Engineer: The target is the bacterial small ribosomal subunit protein bS6: MERKYEGCFLLKTELTDEENEQEISFIEGQISNNGGKIVNNEIWGKKYLAYPIKKKTEAFYYFVYFTALPDSLALITEGLRRRENILRYLFLQRKRFPDLEKKEQV

The starting design is an 88-residue minibinder: SKERKKLMKAYADVMRAIENPESTKKEIKKALDETVKLFKKNGYAEEVEEFDKRYRSILKNDSLEEARKKLRTEVVDFYIYVLGEENQ

Structure prediction before any mutation:
Amino acid sequence: MERKYEGCFLLKTELTDEENEQEISFIEGQISNNGGKIVNNEIWGKKYLAYPIKKKTEAFYYFVYFTALPDSLALITEGLRRRENILRYLFLQRKRFPDLEKKEQV
Amino acid sequence: SKERKKLMKAYADVMRAIENPESTKKEIKKALDETVKLFKKNGYAEEVEEFDKRYRSILKNDSLEEARKKLRTEVVDFYIYVLGEENQ
């Protein structure tokens, strides 16, 4: 059965806006091309990390909300390996997607 | 692993408590306390200590509305710190 996922991605803060868009487009492509169906996303932007990761204290936060079969998640994950601009990521199962309603109108 | 999957599924429960507009601080704290217990039980007692301290401070010092916003970030940060996939 398809499940609801949240993907949380931390990108390098050195990226330009265009480079951020390229990374987001790549992430979304990996999801869509491997059986995921994207429902929404959420961009928090550059923020301080509560816990430093490899001496970095800041990251660019991007969230994607999608449905997929659990087996599709493995394919999506494999497509993301060794993408250097992604510092860390985690896919998390959700019972409900957050009510985003595009509250920022972009 | 089975333990990792259990911790990942607990995320859904704690986020629901934080994001539910009807939840009280007490109910949110209960969900967070249960998450901490799961992490301790599953070998992450050292990693979870700072998280435990941070969310208790937020619940003590901030309004419910501000606490919800801060706690959402704190849970995300903690989960990705402990369980996140590294891309090197």

Where does it sit?

Analyst: Binder helix 4 lies across the target's sheet and the loop carrying Y51. Helix 1 reaches target L92, R94 and K95, and the binder's tail runs beside target R88 and Y89. All structures and binding outcomes here are computed predictions, not laboratory measurements.

Engineer: Binder E86, in the tail, forms salt bridges with target K54 and R88. Can you tell me whether E to D at position 86 improves affinity?

Analyst: Yes, predicted affinity improves. D86 keeps both bridges and nestles against K54 instead of R88, so the shorter acid may fit better between these charges. This variant becomes the reference.

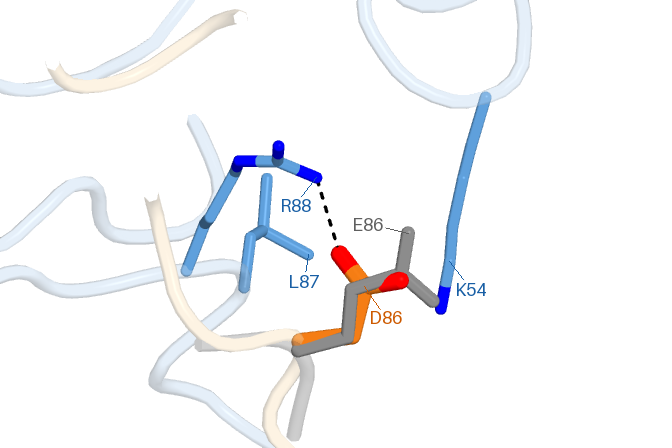
E to D at position 86, with the old side chain gray, the new one orange, and target K54, L87 and R88 blue. Only one of the repeated predictions is pictured each time, with dashes for its possible hydrogen bonds; the discussion ignores those that don't recur across predictions.

Engineer: Binder R54 grazes target A50 and Y51, and binder F78 rests against that tyrosine. Do R to D at position 54 and F to E at position 78 improve binding?

Analyst: No, predicted binding is far worse. D54 has no lasting contact, E78 hardly reaches target Y51, and neighboring hydrogen bonds to that loop disappear. Replacing an aromatic partner with a charge may hurt, but the mutations aren't separated.

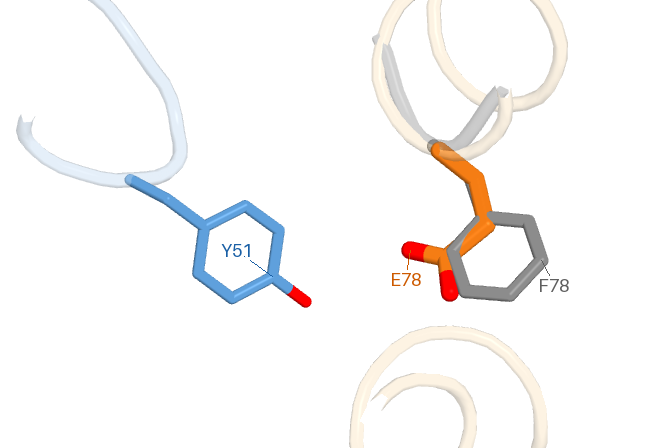
F to E at position 78, beside target Y51.

Engineer: Binder T73 touches target W44. Binder D77 pairs with target K47, hydrogen-bonds to Y61 and the A50 backbone, and touches Y51. Suppose we have T to A at position 73 and D to A at position 77. Is this a poorer binder?

Analyst: Yes, a poorer one in the model. A73 still meets target W44, while A77 retains only the Y51 contact. The lost polar network is the likelier cause.

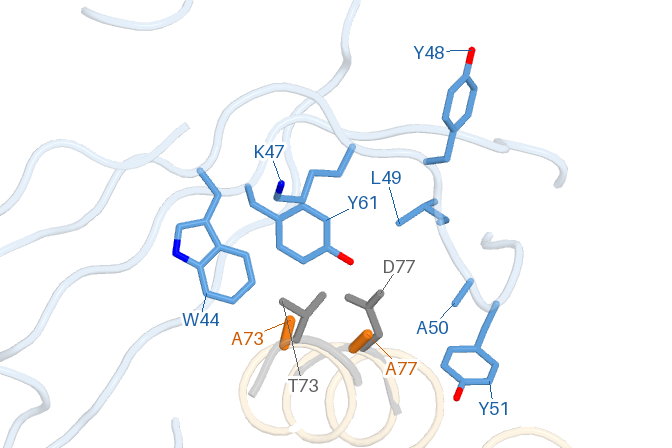
T to A at position 73 and D to A at position 77, near target W44, K47, A50, Y51 and Y61.

Engineer: Binder L83 lies against target L90, and binder E85 makes a backbone hydrogen bond with target Y89. Is L to N at position 83 with E to Y at position 85 a gain, a loss or neutral?

Analyst: A predicted loss. Y85 keeps the bond, and both new residues touch target L90. Polar asparagine may suit that leucine poorly, though either mutation could be responsible.

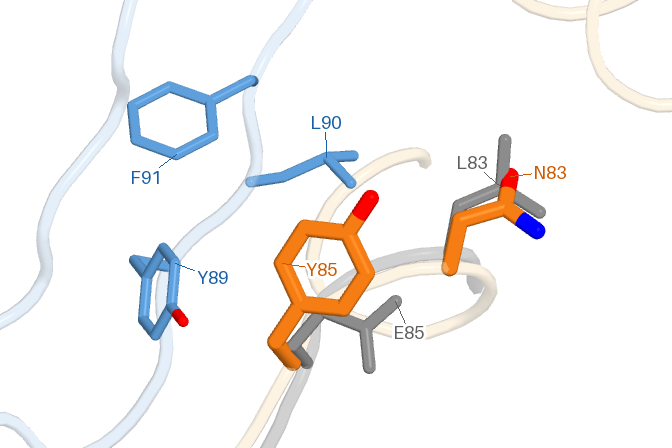
L to N at position 83 and E to Y at position 85, by target Y89, L90 and F91.

Engineer: Binder G84, just past helix 4, only brushes target R88, Y89 and L90. Does affinity rise with G to N at position 84?

Analyst: No, predicted affinity drops. N84 contacts target R88, but binder I80 loses its backbone hydrogen bond there. Glycine may permit a turn that larger residues disturb.

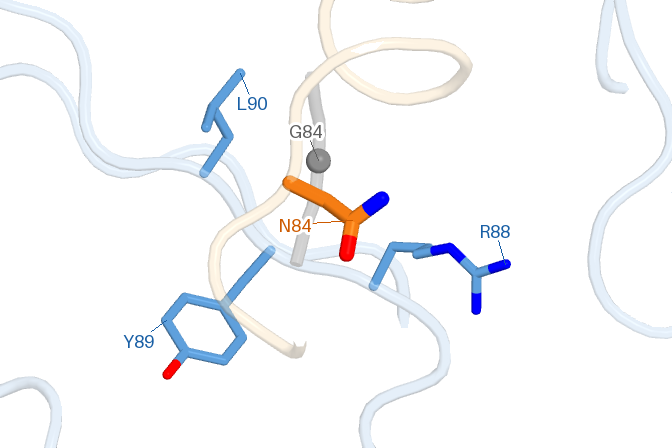
G to N at position 84, near target R88, Y89 and L90.

Engineer: Binder Y79 leans on target L92. Does Y to D at position 79 improve binding?

Analyst: No, it worsens binding in the model. D79 just skims target L90, and several helix 1 contacts vanish. A small acid probably cannot cover this hydrophobic patch as the ring does.

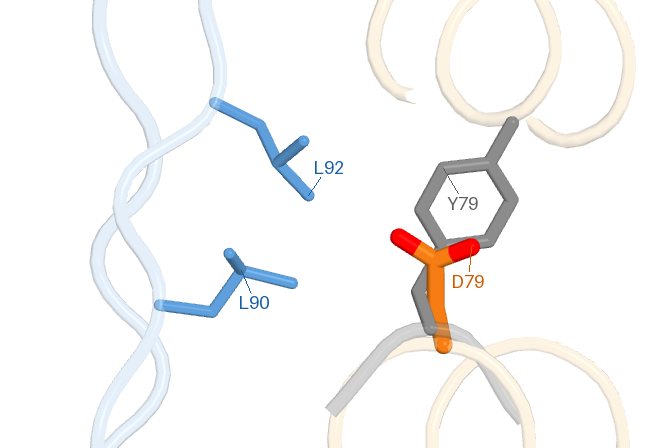
Y to D at position 79, near target L90 and L92.

Engineer: Suppose we take Y to S at position 79, again replacing target L92's partner, with D to E at position 86, which bridges target K54 and R88. Is the binder poorer?

Analyst: Yes, it is predicted to be much poorer. S79 loses target L92, and E86 bridges only R88. Removing the ring and undoing the earlier gain plausibly both contribute.

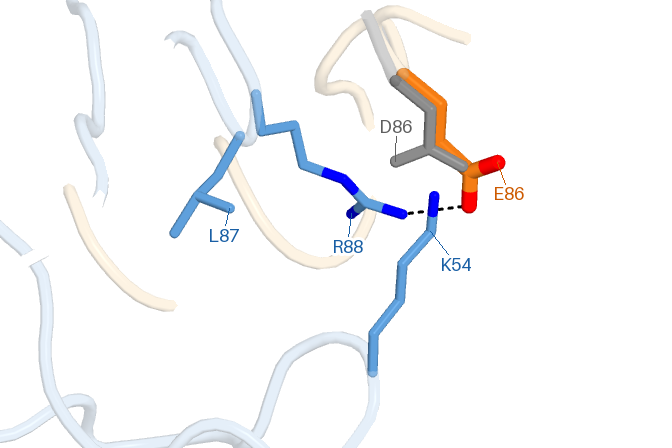
D to E at position 86, with target K54, L87 and R88.

Engineer: Binder F78 touches target Y51, while binder I80 sits among target C8, L10, R88 and Y89. How would you label F to M at position 78 with I to Y at position 80?

Analyst: A large predicted loss. M78 scarcely meets target Y51, and Y80 leaves C8 and reaches I53. Lost aromatic contact or excess bulk at 80 could each explain it.

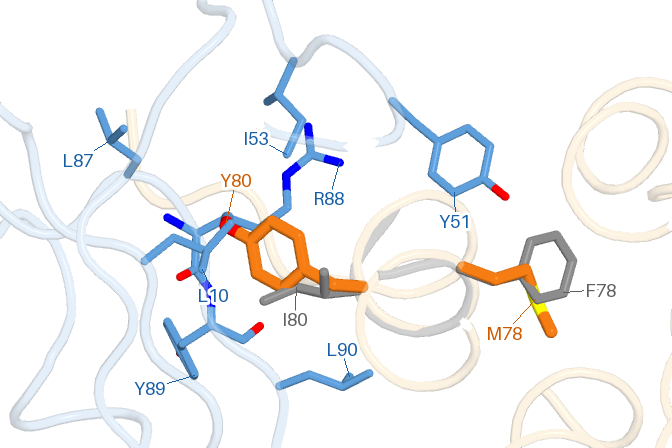
F to M at position 78 and I to Y at position 80, around target L10, Y51, I53, R88 and Y89.

Engineer: Binder E85 lies along target Y89, backbone bonded to backbone. Can you say whether E to Q at position 85 raises affinity?

Analyst: No, predicted affinity is steady. Q85 makes the same contacts, suggesting the charge is dispensable. The reference keeps E85.

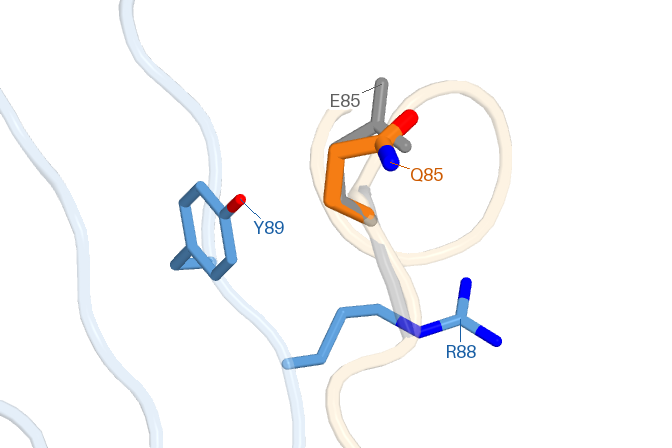
E to Q at position 85, beside target R88 and Y89.

Engineer: Binder R72, in helix 4, pairs with target E42 and hydrogen-bonds to Y65, but lies near the positive R94. Does R to M at position 72 improve binding?

Analyst: No, modelled binding is worse. M72 finds no stable partner. Arginine's polar bonds apparently outweigh any repulsion.

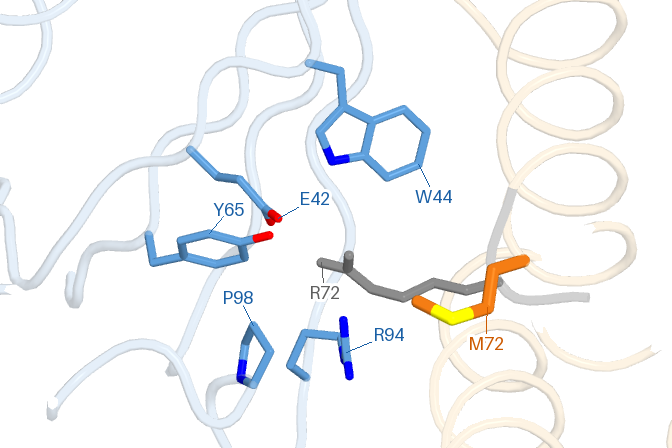
R to M at position 72, near target E42, W44, Y65 and R94.

Engineer: Binder F51, in helix 3, has a backbone hydrogen bond to target Y51, and binder I80 sits by target C8 and L10. Suppose we make F to Y at position 51 and I to L at position 80. Is it poorer?

Analyst: No, it is expected to bind about as well. The bond at 51 fades, but the new leucine still meets target C8, L10 and Y89 and keeps the backbone bond to R88. A similarly sized aliphatic residue seems tolerated. Neither mutation is kept.

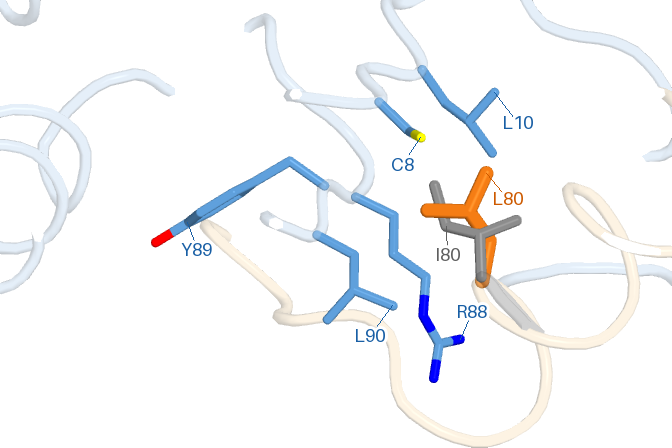
I to L at position 80, among target C8, L10, R88, Y89 and L90.

Engineer: Binder G84 makes only glancing contact with target R88 through L90. Gain, loss or neutral for G to E at position 84?

Analyst: A large loss in the prediction. E84 merely grazes target L90, and binder D86 loses both salt bridges. As with asparagine, a side chain here probably repositions the tail.

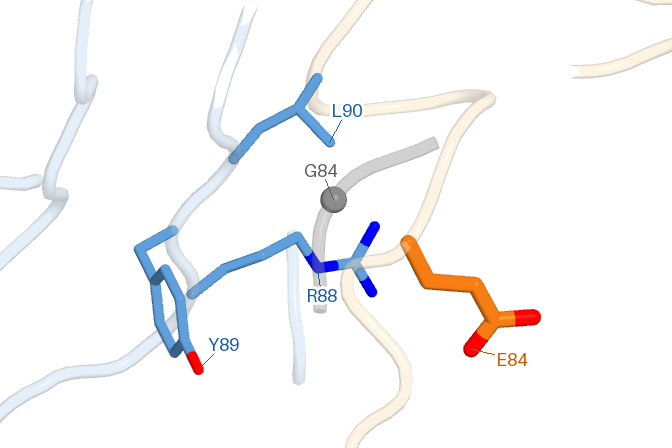
G to E at position 84, near target R88, Y89 and L90.

Engineer: Binder D77 links target K47, A50 and Y61. Does D to A at position 77 alone improve affinity?

Analyst: No, computed affinity falls. A77 touches only target Y51, having no group for the polar bonds. This mutation could therefore account for the loss when paired with A73.

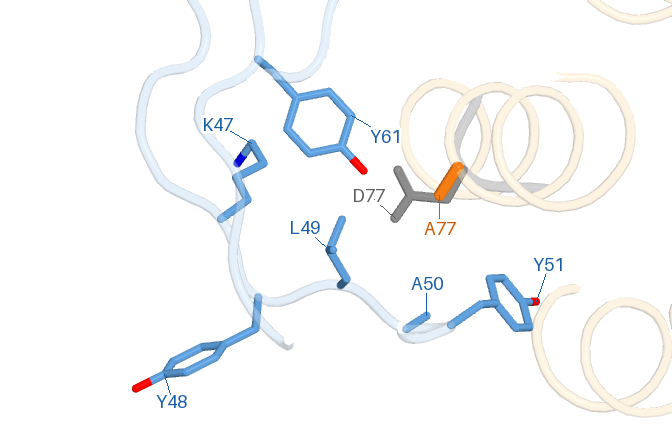
D to A at position 77, with target K47, A50, Y51 and Y61.

Engineer: Binder N87 hydrogen-bonds to the backbone of target L80, R83 and L87, and touches I86 and Y89. Does N to S at position 87 help binding?

Analyst: No, it is predicted to be roughly neutral. S87 bonds to the backbone of target R82, R83 and I86, so one small polar residue seems to substitute for another. The reference keeps N87.

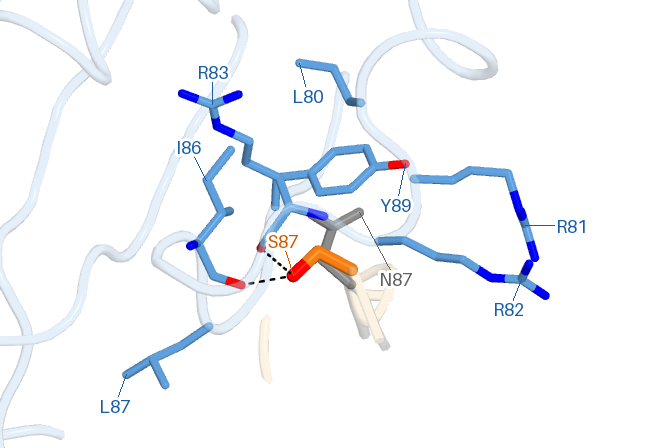
N to S at position 87, near target L80, R82, R83, I86 and Y89.

Engineer: In helix 1, binder K9 has no consistent partner, and binder R16 lies against target K95. Suppose we introduce K to N at position 9 and R to D at position 16. Does the binder become poorer?

Analyst: No, the prediction is a better one. N9 brushes target Q93, while D16 forms a salt bridge with R94 and touches R96. Turning repulsion into attraction is a likely reason, though neither mutation is isolated. Both enter the reference.

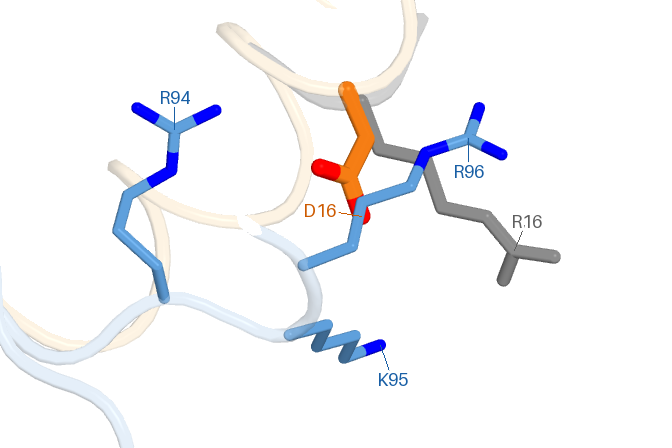
R to D at position 16, facing target R94, K95 and R96.

Engineer: Binder E85 still holds target Y89 through its backbone. How do you label M to replace it, E to M at position 85?

Analyst: Neutral in the model, and not retained. M85 preserves the contacts, as glutamine does, which suggests the backbone does the work.

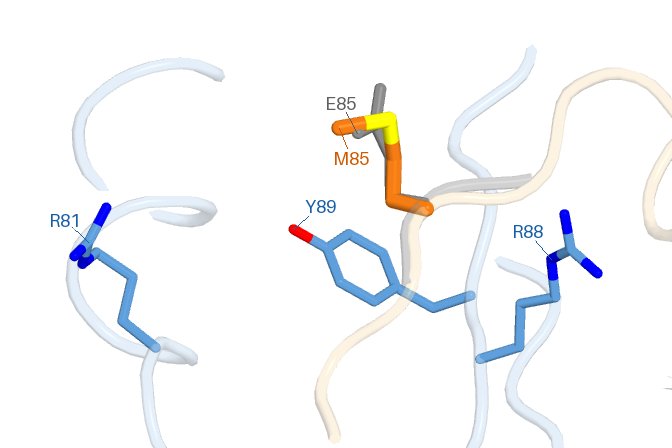
E to M at position 85, near target R81, R88 and Y89.

Engineer: Binder M8, in helix 1, touches target L90 and L92. Can you tell me whether M to L at position 8 improves affinity?

Analyst: No, predicted affinity holds level. L8 keeps only target L90, while binder Y79 also comes to touch it, perhaps compensating. M8 stays.

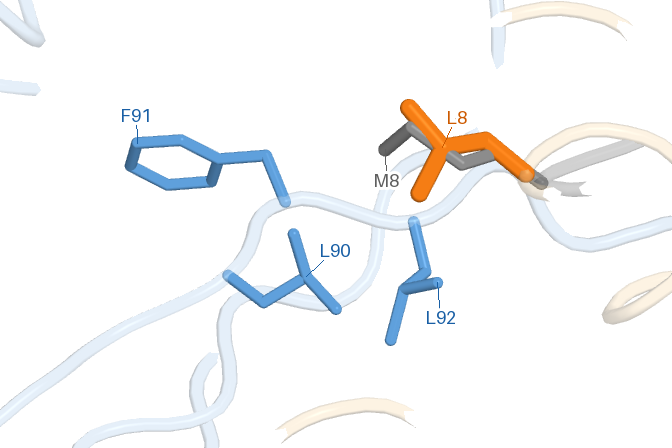
M to L at position 8, beside target L90, F91 and L92.

Engineer: Which design is best overall?

Analyst: The one combining E to D at position 86, K to N at position 9 and R to D at position 16: SKERKKLMNAYADVMDAIENPESTKKEIKKALDETVKLFKKNGYAEEVEEFDKRYRSILKNDSLEEARKKLRTEVVDFYIYVLGEDNQ

Its modelled interface is confident, and it is predicted to bind better than the starting design.

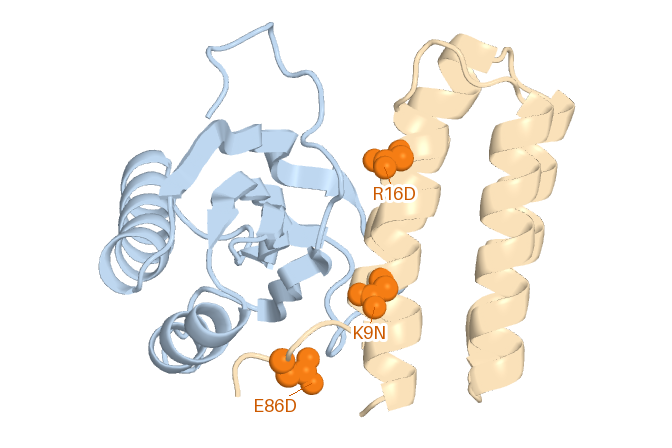
The final complex, with the target pale blue, the binder pale orange and the changed side chains as orange spheres.

Engineer: What does this target want from a binder?

Analyst: The predictions favor a hydrophobic helix 4 face secured by charge pairs. Binder Y79 covers target L92, and I or L at 80 fits beside target C8 and L10. Binder F78 and L83 look worth keeping, although they change only in paired mutations. Binder R72 answers target E42, and binder D77 ties together target K47, A50 and Y61.

They also favor aspartate at binder 86, near target K54 and R88, and probably an acid at 16, facing target R94 through R96. Binder positions 8, 85 and 87 allow some substitution. Avoid replacing binder G84, stripping the polar groups from 72 or 77, putting small polar residues at 79, and probably adding bulk at 80.